User: A helix-borne glutamate, with a proline beside it, marks a site on bovine von Willebrand factor A domain-containing protein 7 (VWA7). What does a nanobody need to bind there?

The target sequence is: ASSLSFVLDTTGSMGEEINAAKIQARHIVEQRRGTPMEPTQYVLVPFHDPGFGPVFTTSDPDSFWQQLNEMHALGGGDEPEMCLSALELALLHTPPLSDIFVFTDASPKDAFLTNRVESLTQERRCRVTFLVTEDPSRAQGRARREVLSPLRFEPYEAVALASGGEVIFTEDQYIQDVAAIVGDSIADLVTLPL

The starting nanobody is: QLQLVESGGGLVQPGGSLRLSCAASGFTFSYYGMAWVRQPHGKGLEYIATITGSGSRTYYSDSVKGRFTISRDNAKNTLYLQMNSLKPEDTAMYYCATPRYFIGGYEDYKGQGTQVTVSS

Backbone model:
Amino acid sequence: ASSLSFVLDTTGSMGEEINAAKIQARHIVEQRRGTPMEPTQYVLVPFHDPGFGPVFTTSDPDSFWQQLNEMHALGGGDEPEMCLSALELALLHTPPLSDIFVFTDASPKDAFLTNRVESLTQERRCRVTFLVTEDPSRAQGRARREVLSPLRFEPYEAVALASGGEVIFTEDQYIQDVAAIVGDSIADLVTLPL
Amino acid sequence: QLQLVESGGGLVQPGGSLRLSCAASGFTFSYYGMAWVRQPHGKGLEYIATITGSGSRTYYSDSVKGRFTISRDNAKNTLYLQMNSLKPEDTAMYYCATPRYFIGGYEDYKGQGTQVTVSS
């Protein structure tokens, strides 16, 4: 059995990303409905600072749609966020051999979990793809005089590598198109040595 | 013990080239991204190039884009910076860096550096 699993940053800055996740999910579900590729389970784990979760799981794509449609930005805009904690929770509830999509605009607050999450992706044989609406080379933070390390997203790169997925950096105006392309090509993308 | 050792610096004329190396030990090199950071005398740090652990993505500051190339050899645990078309403005101490993670954040660990001086 496989799932369509989403880990969504719901901070106040994530309106376009939440919409992109809804559109990607609709695309995948409708393209695969009634086919052998139809997911048998759907998993959703929201996160923000300071919290993450709860996990939502269902076998019903319409219930999944309803849950996604009720998602909204919760506030906060601080970087970093609790992304890896949410991803760990999603991995624990996602069937093996599934794809997990992570949507965020921020680096992780909980980067100390990187090795744990890497191990879990390999144990569960799940492929993790990050869609990040940020320029990793941006050195100037939103706050005056803040300098951002270009290495702040390395935990996501490490987890993606360990899982056989990837990190895709894009912008808000392109995220919906990027999400659709990634969703369409998952089955035909790279076979990963784990 | 995590260790980063930079080498390959020296004196070079404008327009010349140098290749810097950074030998890494004490951690699983291929799992972590790396950066080159420079500090001109009396000035702040400037991140000039980065590369992911796998080598799949690289980023360059505008000041070096097109002239410098970052690369890595994960079999040798070594990071490189090929510097071409060097200018006097490139004179600085050059460090390699890798993130170290702890509860509540991270910091970039840097080696002791190698001096690059571009002058006629």

Model: All structures and binding outcomes here are computed by a model, not measured. Numbering runs sequentially along each chain, without an antibody scheme. Every substitution is in the nanobody and is made on the parent sequence, meaning the best design so far.

User: Is Arg57Val an improvement over the starting sequence?

Model: Arg57 has no assignable partners, because the starting nanobody cannot be placed reliably on the target. The variant is predicted to be on par, and just as poor. Trading a long, positive side chain for a short, hydrophobic one leaves the placement unresolved, and the parent sequence stays.

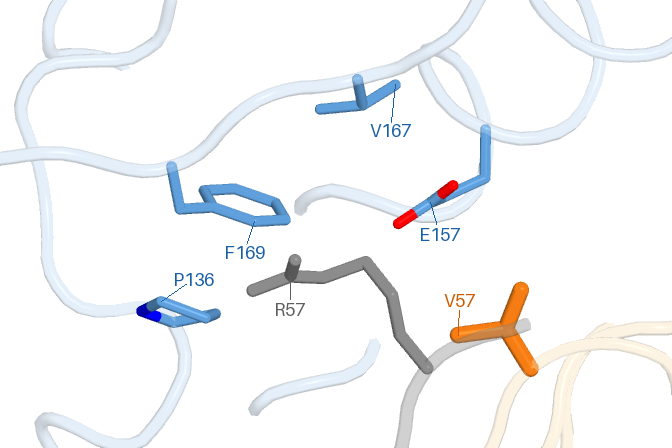
Arg57Val is shown near target Pro136, Glu157, Val167 and Phe169, with the old side chain gray, the new one orange and target residues blue. The close-ups each come from a single predicted structure, whose polar contacts are dashed; the text follows the consensus of the predictions, so the two can differ.

User: Does Thr52Ser/Ile103Ser/Tyr106Trp favour binding or disfavour it?

Model: None of the old residues has dependable contacts, and the prediction moves neither way. Two smaller side chains and a larger aromatic ring yield no settled interface, so they are dropped.

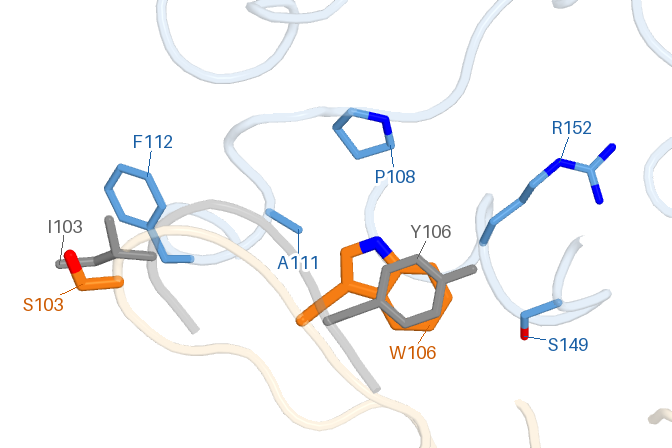
Tyr106Trp and Ile103Ser are shown with target Pro108, Ala111, Phe112, Ser149 and Arg152.

User: Should Tyr31Trp/Thr52Ser/Ile103Ser be avoided?

Model: Tyr31, like the other two, has no established partner. The set looks neutral in the model, so not necessarily. With the tryptophan at position 31, the docking is still uncertain, and nothing is kept.

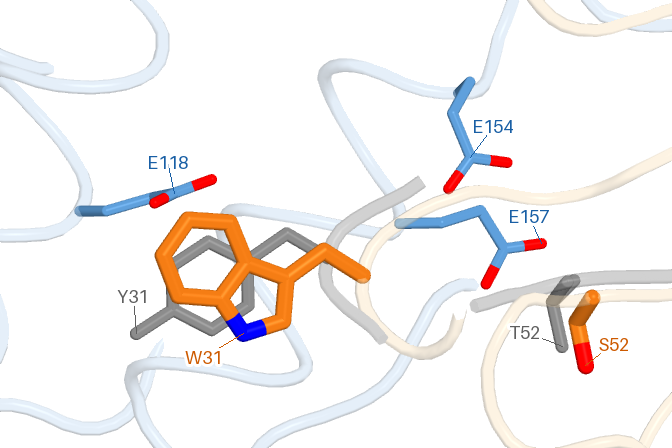
Tyr31Trp and Thr52Ser appear with target Glu118, Glu154 and Glu157.

User: Does Gly33Asn/Arg57Phe improve on the parent sequence?

Model: What Gly33 and Arg57 touch is unresolved, and predicted binding is equally poor. Adding an amide and exchanging a charge for a ring produces no trustworthy contacts. The parent sequence stands.

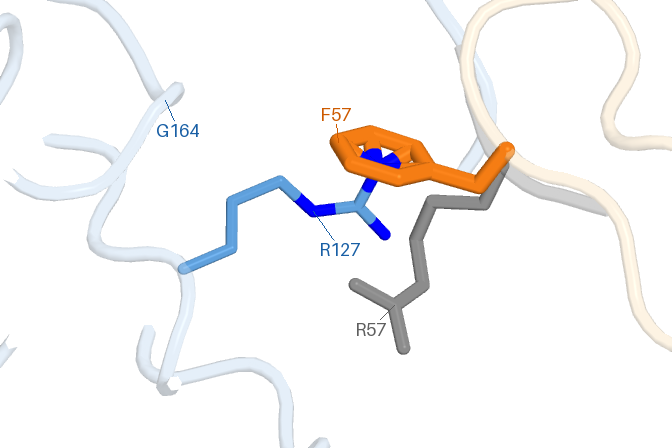
Arg57Phe is shown with target Arg127 and Gly164, the old binder laid onto the new pose.

User: Does Thr52Ser/Ser56Tyr help binding or hurt it?

Model: Thr52 and Ser56 have no defined contacts, and the pair is predicted to do neither. This design does become the parent sequence, although losing a methyl group and gaining a phenol ring leave it just as hard to place.

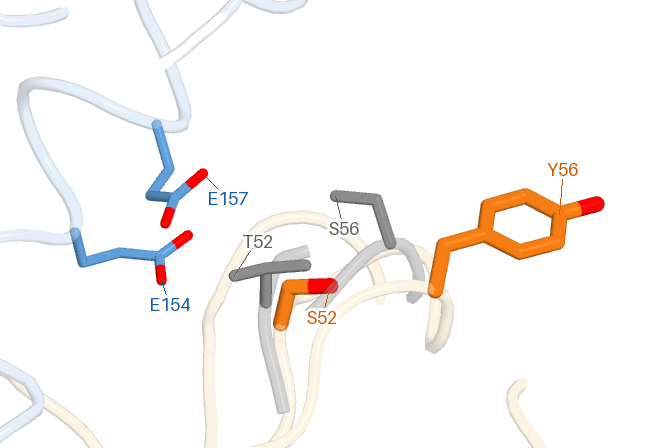
Thr52Ser and Ser56Tyr appear with target Glu154 and Glu157.

User: Is Gly53Tyr/Gly104Asn/Tyr106Trp something to avoid?

Model: The old residues have no clear partners, and the computed effect is neutral. Replacing glycines can stiffen loops, but no definite binding arrangement emerges, and the set is discarded.

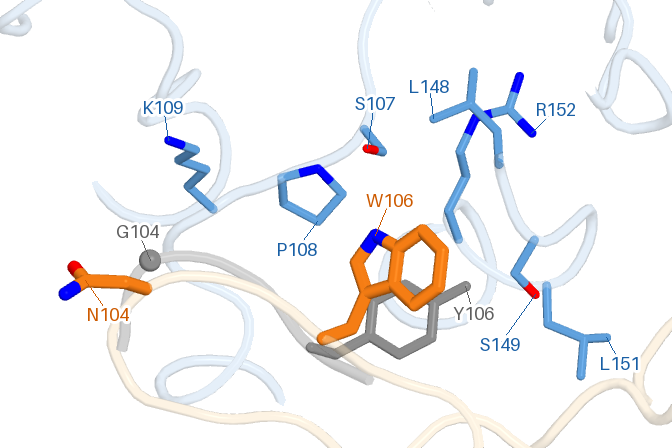
Tyr106Trp and Gly104Asn are shown with target Ser107, Pro108, Lys109, Leu148, Ser149, Leu151 and Arg152.

User: Is Met34Gln an improvement?

Model: Met34 has no reliable target contact, and the variant is modelled as on par. Glutamine gains no clear partner either. This position usually faces a nanobody's core, which may limit what it can offer. Methionine stays.

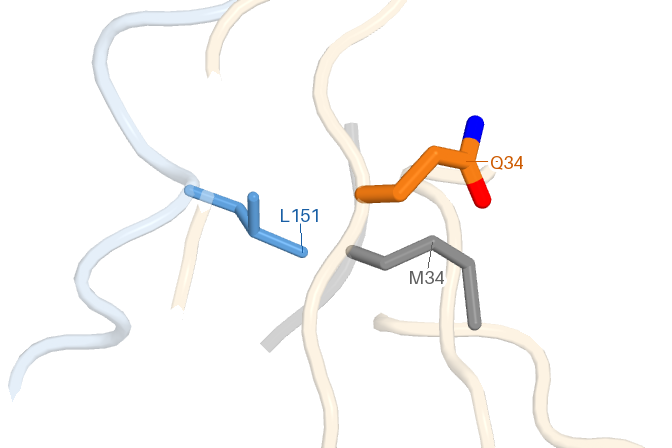
Met34Gln is shown with target Leu151.

User: Does Gly53Trp/Tyr56Ser favour binding or disfavour it?

Model: Gly53 and Tyr56 cannot be located against the target, and predicted binding stays equally poor. Moving aromatic bulk along this loop does not settle the nanobody, so the parent sequence is unchanged.

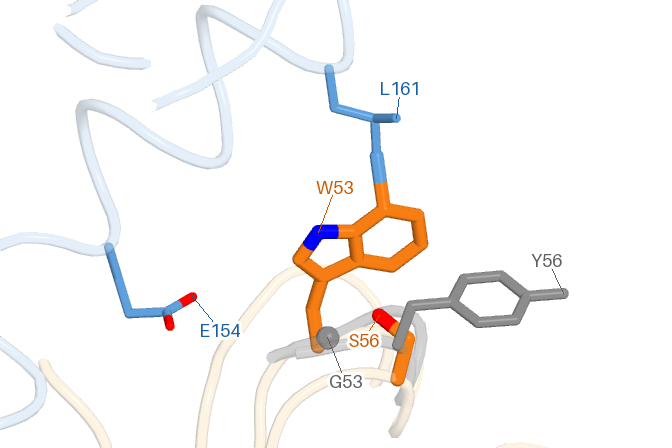
Gly53Trp and Tyr56Ser appear with target Glu154 and Leu161.

User: Should Tyr31Arg be avoided?

Model: Tyr31 has no identifiable partner in the parent sequence. No, the substitution boosts predicted binding and is carried forward. The nanobody now takes a defined position, with Arg31 forming a salt bridge to target Glu118. As the only change, arginine earns the credit, probably because its positive charge pairs with the carboxylate in a way neutral tyrosine cannot.

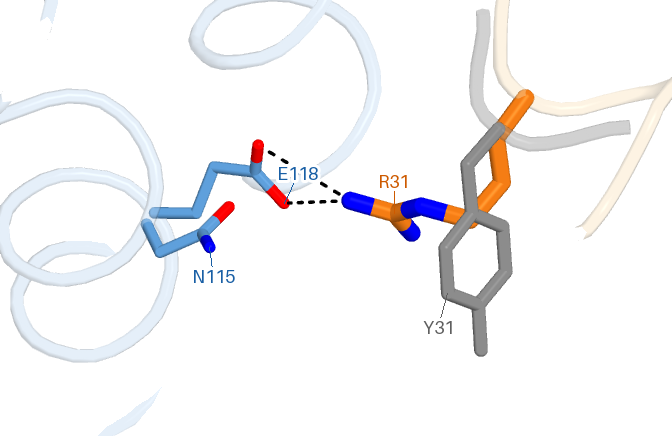
Tyr31Arg is shown with target Asn115 and Glu118.

User: Is Gly33Ala/Tyr59Leu/Tyr106Trp/Asp108Thr an improvement over that parent sequence?

Model: Gly33 makes a backbone hydrogen bond to target Glu154, and Tyr59 rests against target Pro136 and Ser137. Tyr106 lies against target Arg152, while Asp108 hydrogen-bonds to target Ser149. The prediction is a large step backward, and the design is dropped. The defined placement disappears. Alanine may crowd the backbone bond, and leucine and threonine may fall short of the old partners, but no single substitution can be blamed.

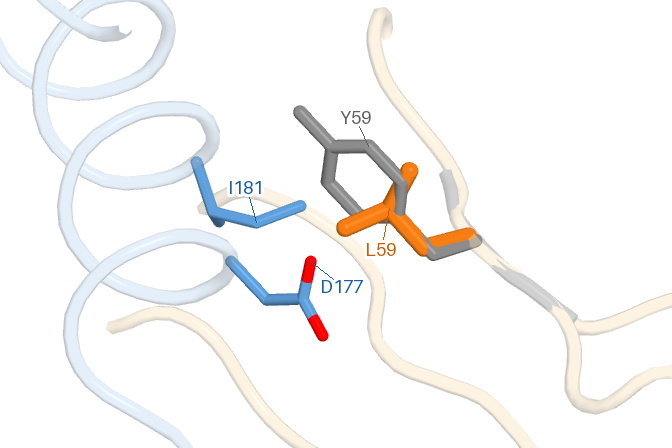
Tyr59Leu is shown with target Asp177 and Ile181, the old binder laid onto the new pose.

User: Does Arg31Tyr/Thr50Tyr/Tyr56Ser favour binding or disfavour it?

Model: Arg31 pairs with target Glu118, Thr50 sits against target Pro150 and Leu151, and Tyr56 has no lasting contact. The model strongly disfavours the set, so the parent sequence stays. No dependable interface remains. Losing the salt bridge without compensation could explain this, as could forcing a large ring into threonine's space.

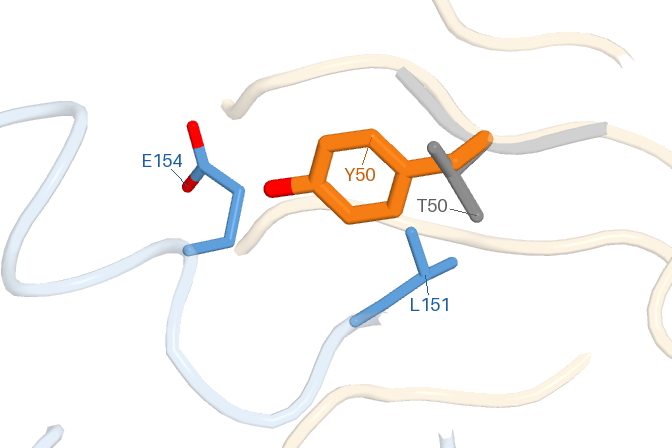
Thr50Tyr is shown with target Leu151 and Glu154, the old binder laid onto the new pose.

User: Should Arg31Tyr/Tyr56Ser/Tyr101Trp/Phe102Ser be avoided?

Model: Arg31 holds the bridge to target Glu118, and Tyr101 contacts target Ala111, Thr114 and Pro155. Neither Tyr56 nor Phe102 touches the target consistently. No, the set slightly boosts predicted binding and becomes the parent sequence.

Trp101 keeps the tyrosine's partners and also reaches target Glu154 and Ala158. Tyr31 only grazes target Glu154 and Leu161, Ser102 brushes target Phe112, and Ser56 finds no regular partner. Elsewhere, nanobody Tyr106 gains contact with target Ala111 and Pro155, while nanobody Thr50 loses target Leu151. The larger indole plausibly spans the two helical stretches well enough to offset the lost salt bridge, though its effect is not isolated.

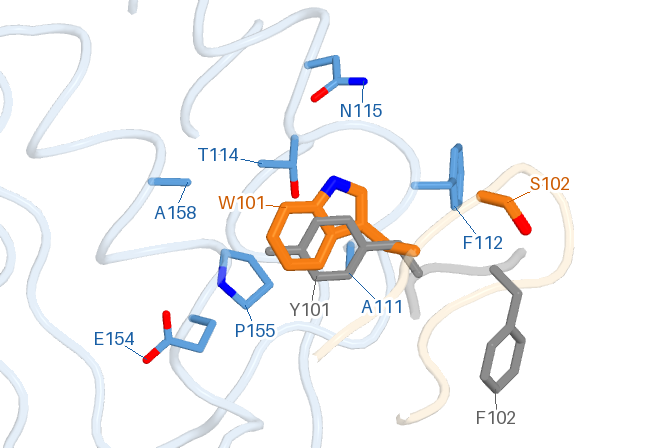
Tyr101Trp and Phe102Ser appear with target Ala111, Phe112, Thr114, Asn115, Glu154, Pro155 and Ala158.

User: Is Tyr59Gln/Ser102Ile an improvement?

Model: Tyr59 leans on target Ser137, and Ser102 only skims target Phe112. This is a large predicted step backward and is not kept. The nanobody no longer docks consistently. Flexible glutamine may be a poor replacement for the flat ring, or branched isoleucine may fit badly beside Trp101. The contacts cannot separate these explanations.

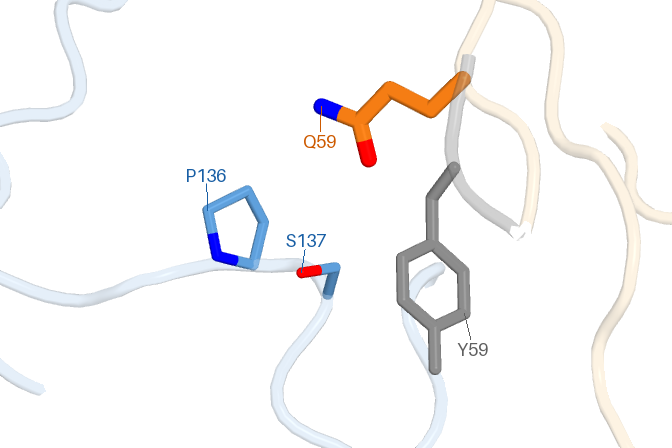
Tyr59Gln is shown with target Pro136 and Ser137.

User: Does Thr50Leu/Trp101Tyr help binding or hurt it?

Model: Thr50 touches target Pro150, and Trp101 lies across target Ala111, Thr114, Glu154, Pro155 and Ala158. Predicted binding suffers greatly, and the parent sequence stands. The placement becomes uncertain. Tyrosine may cover too little surface now that Arg31 is absent, and leucine may be too bulky at position 50.

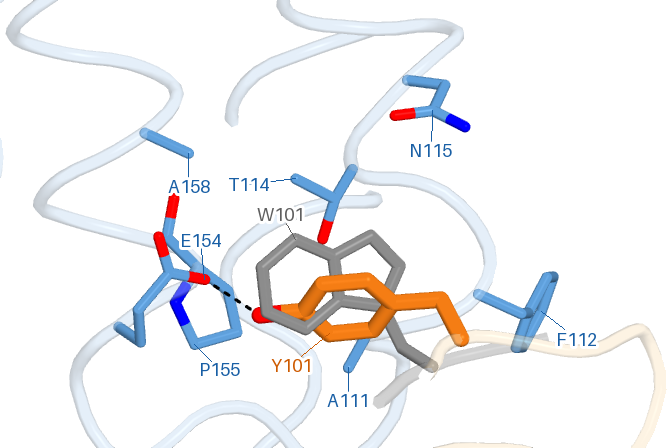
Trp101Tyr is shown with target Ala111, Phe112, Thr114, Asn115, Glu154, Pro155 and Ala158.

User: Should Trp101Tyr/Ser102Trp/Ile103Ser be avoided?

Model: Trp101 covers that same helical patch, while Ser102 and Ile103 make only glancing contact with target Phe112. Yes, computed binding drops sharply, and the set is discarded. No new contacts can be trusted. A tryptophan one position along apparently does not make up for losing Trp101, although the changes at 102 and 103 could themselves disturb the loop.

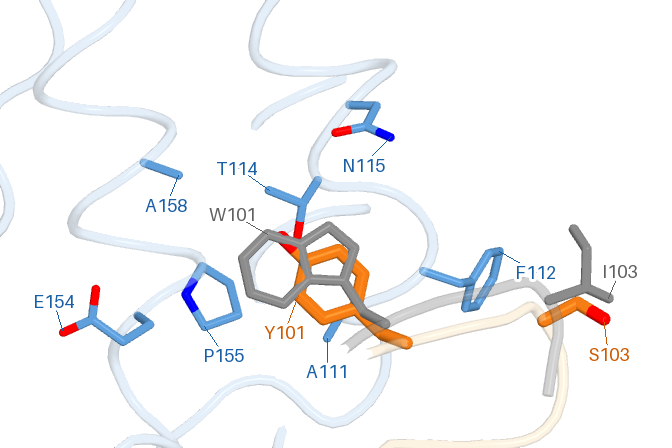
Trp101Tyr and Ile103Ser appear with target Ala111, Phe112, Thr114, Asn115, Glu154, Pro155 and Ala158.

User: Which design is best overall?

Model: It is the starting nanobody with Thr52Ser/Tyr101Trp/Phe102Ser. It is predicted to bind far better than the start, though its modelled interface is still weak.

Its sequence is: QLQLVESGGGLVQPGGSLRLSCAASGFTFSYYGMAWVRQPHGKGLEYIATISGSGSRTYYSDSVKGRFTISRDNAKNTLYLQMNSLKPEDTAMYYCATPRWSIGGYEDYKGQGTQVTVSS

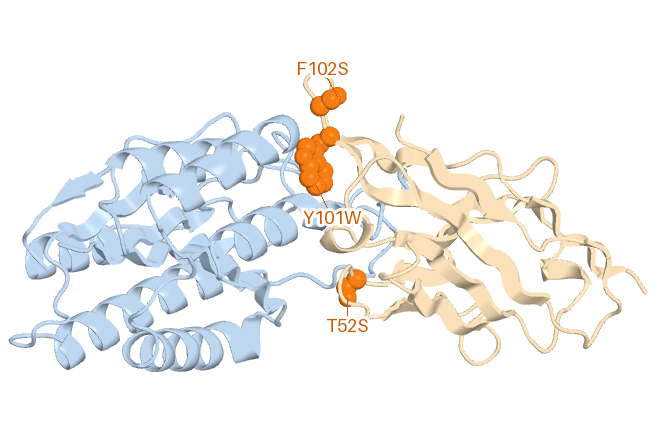
The whole final complex shows the target in pale blue and the binder in pale orange, with side chains that differ from the start as orange spheres.

User: What does this target want from a binder?

Model: The predictions favour a broad aromatic side chain, tryptophan, at nanobody position 101, reaching from target Ala111 and Thr114 to Glu154, Pro155 and Ala158. With tyrosine there, a defined interface appears only when nanobody Arg31 pairs with target Glu118. Arg31 and Trp101 together are untested.

Nonpolar contact surrounds target Leu151, supplied by nanobody Ala35, Pro99 and Tyr106, the last also hydrogen-bonding to its backbone. Nanobody Tyr47 and the small Thr50 meet target Pro150, and nanobody Tyr59 meets target Ser137. Polar links run from the nanobody's Gly33 backbone to target Glu154, and from its Asp108 to target Ser149. Its Arg57 forms a salt bridge with target Glu157 and lies against target Phe169.

The predictions argue against enlarging position 50, removing the ring at 59, shrinking Trp101, or changing Gly33, Tyr106 and Asp108 together. Each warning comes from combined substitutions, so it applies most firmly to those combinations.